Q: The target is a bacterial PDZ domain-containing protein, possibly just one domain of it: MFVLLLCLFLQAPAAFGKEAFGGVGIDGVPRADGTIVVRQLVAGGPAHLAGIKAGDVITQVDGTPTQGSDFKFIVERRLRGRAGTPVLILVRRPGNPKTLSFNLVRRQLKIGGAGKKVNQKGE

The starting minibinder is: EDLEFKPLTDEQRKYFRQKLEEIKKNGLSKSDFYDFFGKVAKENKGDFDLEDLHDVMYEFAEENGIDPKEFFFY

Predicted complex (target, then binder):
Amino acid sequence: MFVLLLCLFLQAPAAFGKEAFGGVGIDGVPRADGTIVVRQLVAGGPAHLAGIKAGDVITQVDGTPTQGSDFKFIVERRLRGRAGTPVLILVRRPGNPKTLSFNLVRRQLKIGGAGKKVNQKGE
Amino acid sequence: EDLEFKPLTDEQRKYFRQKLEEIKKNGLSKSDFYDFFGKVAKENKGDFDLEDLHDVMYEFAEENGIDPKEFFFY
């Protein structure tokens, strides 16, 4: 009987030469109060796989409330960050009185070049 | 009265596109896009549906050779 000799891995990404910015794959629209409504998600992205849905209202990112905050700040300094790092997102889902909590890991989003057709519309 | 949204009028679309042209003259950075979007949203007193503004901004980026994925997915 043995032992598991090792383990885990590896989803190690193949290349480290471009640890570019990362995100969670949310296209969001700011409200007047500063909260952010999820409009759509990158299919297979971190937010999608974790169960965040269109219509969710983001109320906090990494401990910073969205209400009353500047939209540019929340996007650039809270939602985006180094790929592979964790981010905690709280949302309120219409019709649900409880705040939902999602622990995500930022992933590199494709930048440039890729063309323009990434809009999945599943609906 | 929860489903009441007001689509952008043609005049509003023209106005927002003019504002986006002003931003473009300064280099059309991501930061300027987010600043514009956030400020307009903060000032919107229910006058129009911010999803329509999002669409105008998305179209504007595509027309100017900007990959919307870089600007609109966080």

A: All structures and binding effects here are computed estimates that would need confirming by experiment.

Q: The first swap in the binder is K42→Y, where the lysine grazes target A32. Is the mutant predicted to bind more strongly or more weakly than the start?

A: Far more weakly, with no reliable pose. That one faint contact doesn't explain the loss.

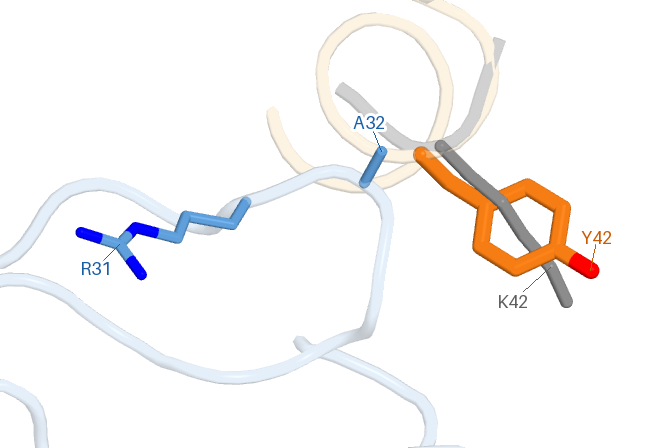
K42→Y, overlaid on the earlier pose near target R31 and A32, with the old side chain gray, the new one orange and target residues blue. Here and below, any dashes link polar atoms that lie close in one sampled model; some don't hold up in repeat predictions, and the text doesn't count them.

Q: Binder G38 brushes target P30 and F71, and binder F72 brushes target I26, D27 and G28. Is G38→K + F72→Y a predicted improvement?

A: No, a large regression, with no convincing placement. Lysine may not fit where glycine sat, but either swap could be responsible.

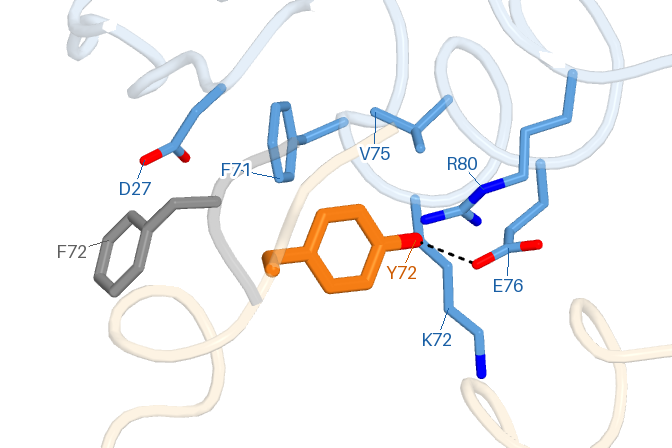
F72→Y with target D27, F71, V75 and R80.

Q: G38→I + F73→R changes that glycine and a ring resting on target D27, Q40 and V42, whose backbone hydrogen-bonds to R80. Is predicted binding better?

A: It's much worse, and the pose is uncertain. Crowding at 38 and loss of the ring are both plausible causes.

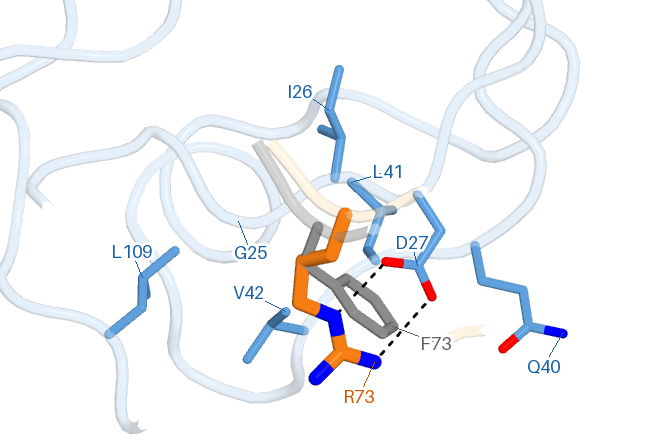
F73→R with target D27, Q40 and V42.

Q: Binder D67 only skims target G112. Up, down or flat for predicted binding with D67→E?

A: Flat. The longer acid skims target I111, G112, G113 and G115, apparently too lightly to matter.

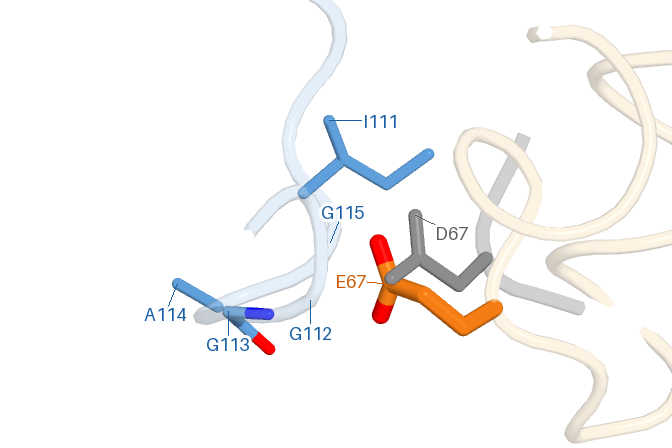
D67→E beside target I111 through G115.

Q: Next is G38→L + Y74→I. The binder's final tyrosine pairs its backbone with target V24, G25 and I26, hydrogen-bonds to G28, and lies against D27, G28, F71, V75 and L79. Stronger or weaker in the prediction?

A: Far weaker, with no dependable pose. PDZ domains typically hold a chain's last residue in a pocket, which isoleucine may fill poorly, though 38 changes too.

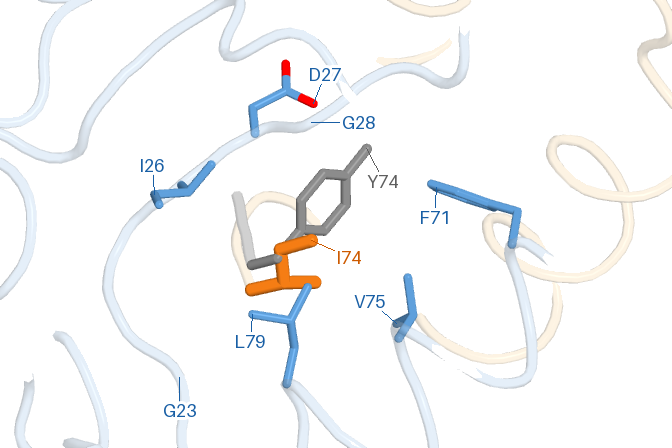
Y74→I with target I26, F71, V75 and L79.

Q: Binder A41 rests on target P30, and binder E51 forms a salt bridge with target R39. Does A41→E + E51→R improve predicted binding?

A: No, it regresses sharply, leaving no clear pose. Arginine could repel R39, and glutamate may sit badly against proline.

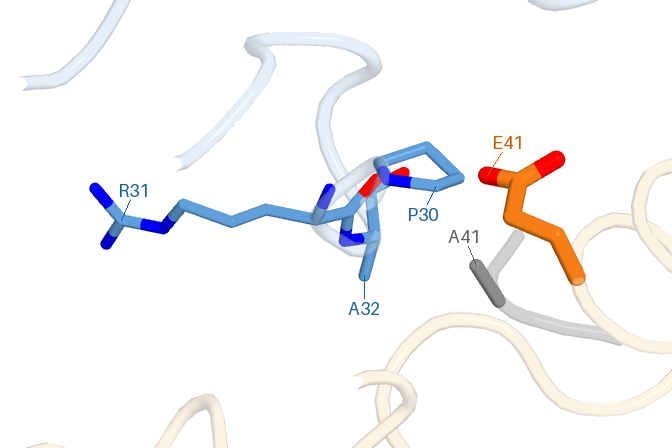
A41→E near target P30, R31 and A32.

Q: Is predicted binding better with G38→Y alone, next to target P30 and F71?

A: Much worse, with no trustworthy placement. This isolates position 38, suggesting that the binder helix lies too close to the target for a bulky side chain.

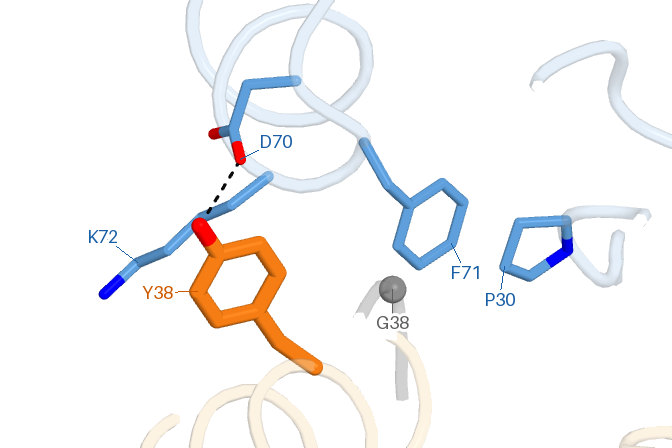
G38→Y with target P30, D70, F71 and K72.

Q: Binder Y34 lies along target F71, K72, V75 and E76 and hydrogen-bonds to R80, which binder K69 grazes. Which way does Y34→W + K69→P move the prediction?

A: Far down, and the pose is unresolved. Tryptophan lacks tyrosine's hydroxyl, and proline could disrupt its helix.

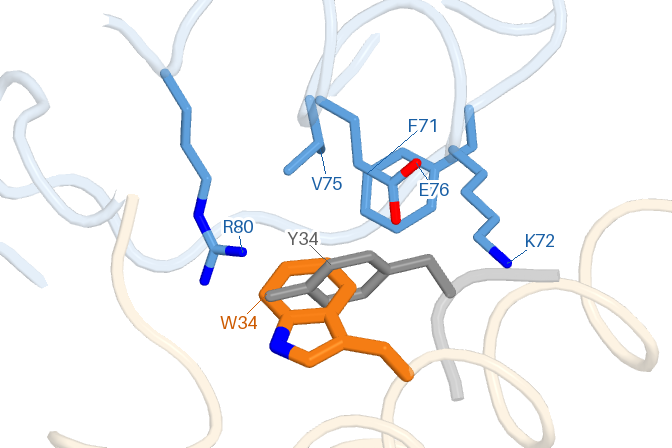
Y34→W with target F71, V75, E76 and R80.

Q: E51→Y replaces the binder's salt-bridge partner for target R39. Is it predicted to be stronger or weaker?

A: Neither; it's about equivalent. The ring lies on target V29 and R39, so packing probably makes up for the lost charge pair.

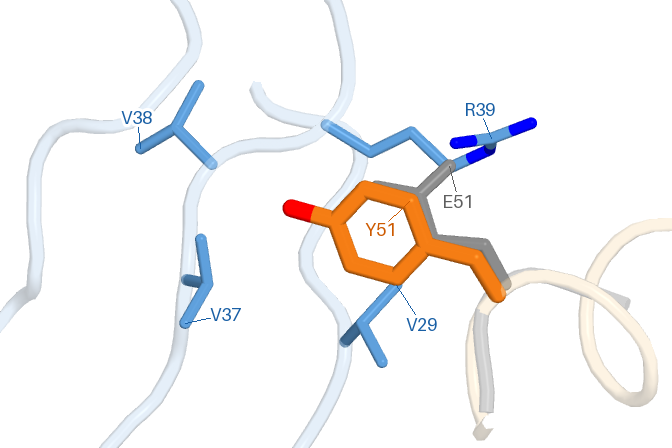
E51→Y with target V29, V37 and R39.

Q: Does K69→L, replacing the lysine that grazes target R80, bring a predicted improvement?

A: Yes, and it becomes the running best. Leucine settles against target L109, K110 and A114, likely adding nonpolar contact while removing a positive charge near R80.

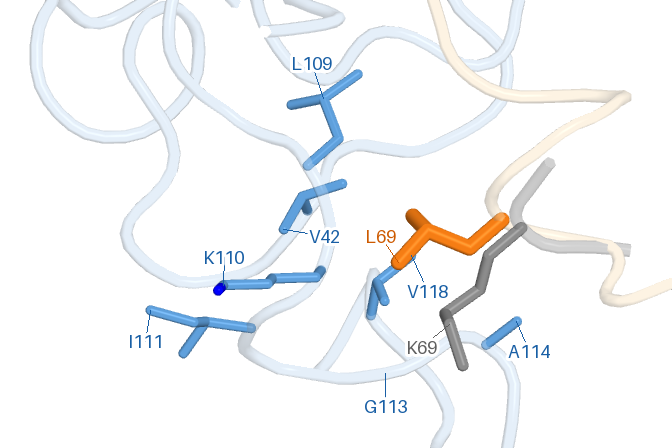
K69→L with target L109, K110 and A114.

Q: G38→V + Y74→F alters the glycine by target P30 and the tyrosine in the pocket. Is binding expected to be better?

A: It's far worse. F74 keeps the backbone pairing but loses the hydrogen bond to target G28. V38 finds no lasting contact, and binder A41 leaves target P30, hinting at a displaced helix. Either swap may contribute.

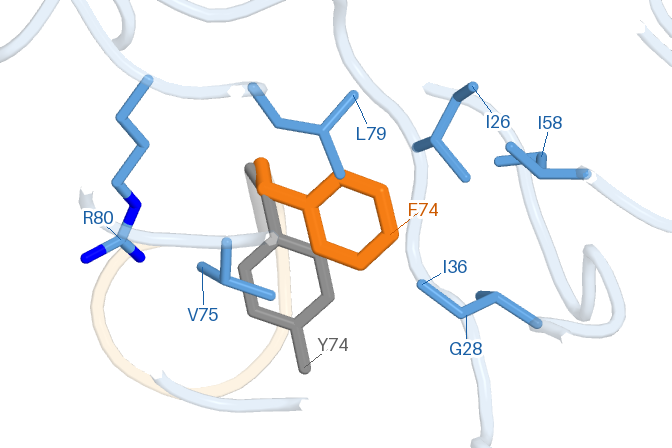
Y74→F with target I26, G28, V75 and L79.

Q: Binder A41 touches target P30, while F73 now covers target I26, D27, Q40, L41 and V42. Up, down or flat for A41→F + F73→Y in the prediction?

A: Far down. F41 reaches target V29 as well, but Y73 loses Q40 and L41, and binder D55 loses its salt bridge to target R39. The added bulk may shift the binder.

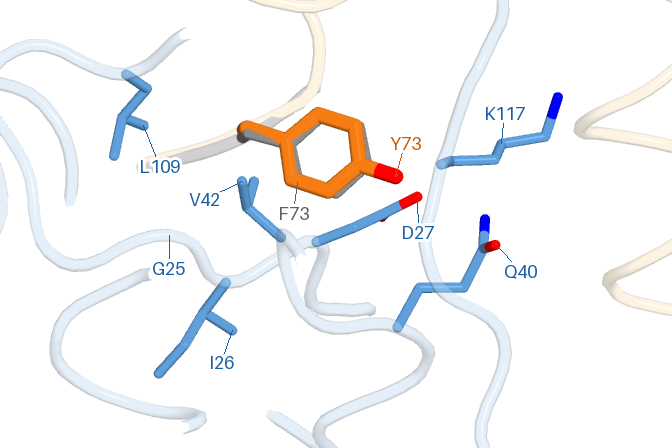
F73→Y with target I26, D27, Q40 and V42.

Q: Binder D35 sits near a like charge, target D70, and binder Y58 brushes target Q40. Is D35→Y + Y58→F predicted to be stronger or weaker than the running best?

A: About the same. Y35 merely grazes target K72, and F58 grazes D27 and Q40, so both seem peripheral.

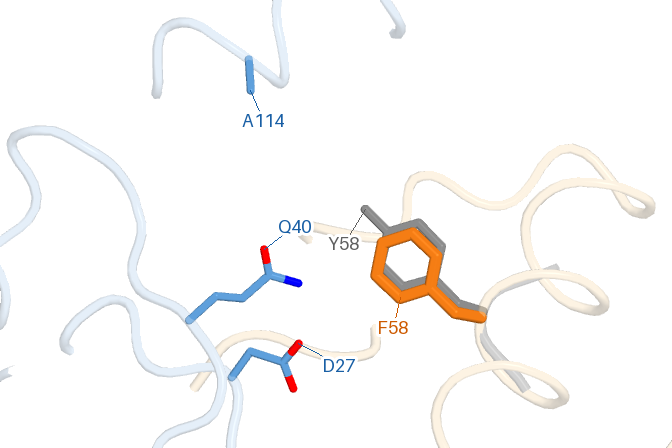
Y58→F with target D27, Q40 and A114.

Q: Binder F37 covers target V29, P30 and F71, and L69 rests on target L109, K110 and A114. Is F37→L + L69→V a computed improvement?

A: No, a regression. L37 loses V29, and V69 gives up its patch, only skimming target V42. Both smaller side chains probably fall short.

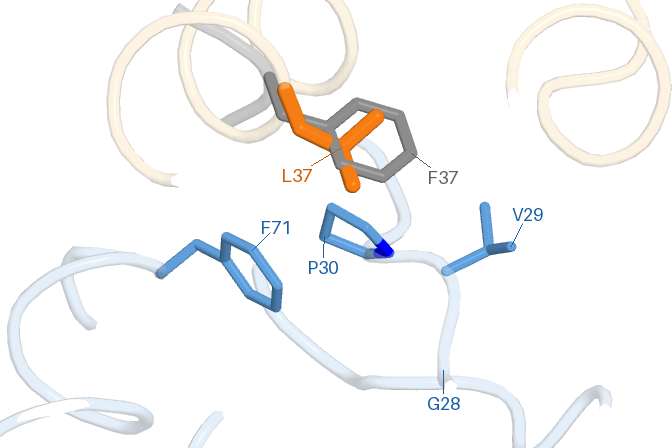
F37→L with target V29, P30 and F71.

Q: Binder F5 has no lasting target contact, and L50 lightly touches target V29, P30 and R31. Is predicted binding better after F5→E + L50→E?

A: Better, yes, and both swaps join the running best. E50 forms a salt bridge with target R31 and hydrogen-bonds to the A32 backbone. That is the likelier explanation, since E5 stays clear of the target, but neither swap appears alone.

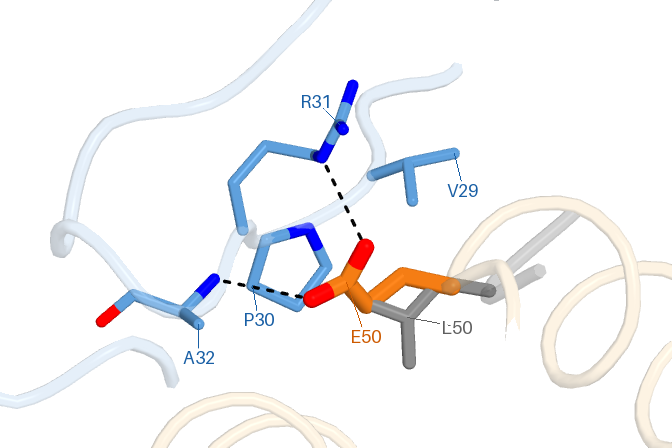
L50→E with target P30, R31 and A32.

Q: Binder V40 makes no regular target contact, while E51 now touches target V29 and pairs with R39. Where does V40→T + E51→F take predicted binding?

A: Up, and both are carried forward. T40 remains off the target, while F51 spreads across target V29, R31, V37 and R39. That broader packing may help, though tyrosine here was neutral in an earlier background and T40 could contribute.

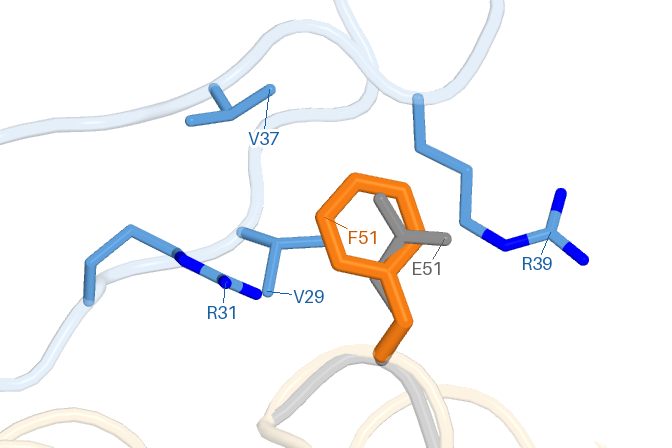
E51→F with target V29, R31, V37 and R39.

Q: Binder S31 now hydrogen-bonds to target K72. Is S31→N expected to be stronger or weaker?

A: Neither. Asparagine keeps that bond and adds packing, and binder D35 gains a salt bridge to K72. The extra contacts bring no clear predicted benefit.

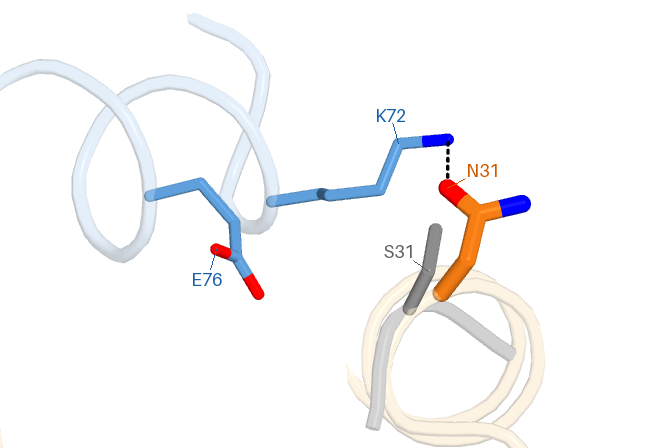
S31→N with target K72 and E76.

Q: Binder F37 lies on target V29, P30 and F71. Binder H54 lies on target D27, V29 and R39, hydrogen-bonding to both charged residues. Does F37→H + H54→F improve the prediction?

A: No, it's a large regression. Both rings keep their neighbors, but F54 cannot make those hydrogen bonds, and H37 brings polarity to a nonpolar patch. Binder D49 and F51 also lose hold of target R31.

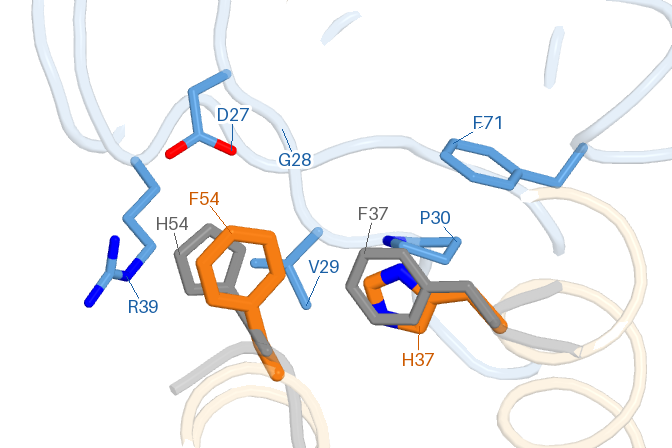
H54→F and F37→H with target D27, V29, P30, R39 and F71.

Q: Binder F72 brushes target I26, D27 and G28. Is predicted binding better after F72→R?

A: It's worse. Arginine forms a salt bridge with target D27 but approaches the positive R39, and the binder's S31 and Y34 lose their hydrogen bonds to target K72 and R80. Those costs seem to outweigh the new pair.

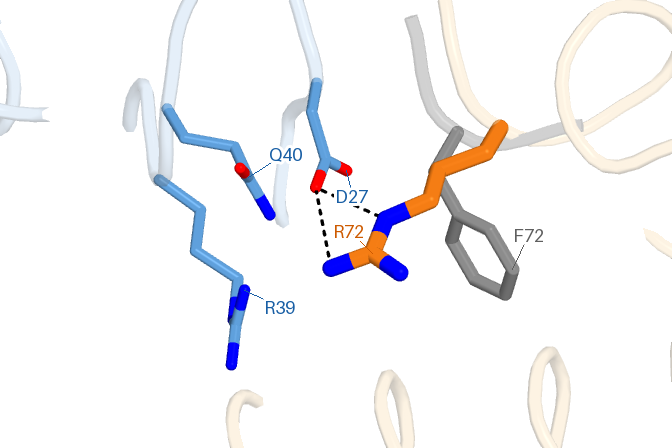
F72→R with target D27, R39 and Q40.

Q: Which design is best overall?

A: The one carrying F5→E + V40→T + L50→E + E51→F + K69→L, predicted to bind far better than the start: EDLEEKPLTDEQRKYFRQKLEEIKKNGLSKSDFYDFFGKTAKENKGDFDEFDLHDVMYEFAEENGIDPLEFFFY

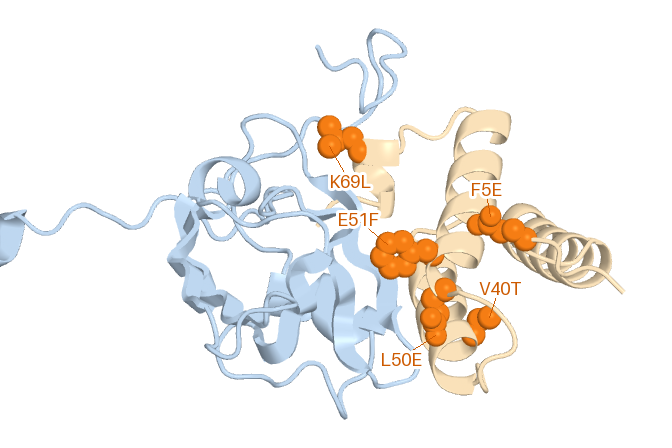
The final complex, with the target pale blue, the binder pale orange and the changed side chains as orange spheres.

Q: What does this target want from a binder?

A: The predictions favor a terminal tyrosine at 74, its backbone paired with target V24 through I26 and its ring against F71, V75 and L79. They also favor keeping binder F73 by target Q40 and V42, Y34 along the target helix, F37 on target V29, P30 and F71, and H54 hydrogen-bonded to target D27 and R39. These five were only changed in paired swaps, so their individual importance is inferred.

Leucine at 69, against target L109 and K110, is the one predicted gain isolated by a single swap. The best design also offers acids at 49 and 50 to target R31, another at 55 to target R39, and phenylalanine at 51 across that strand.

The predictions argue against tyrosine at 42, arginine at 72 and bulk at 38, where every mutant lacking the glycine fares far worse. Less certainly, they favor keeping 41 small and avoiding positive charge facing target R39.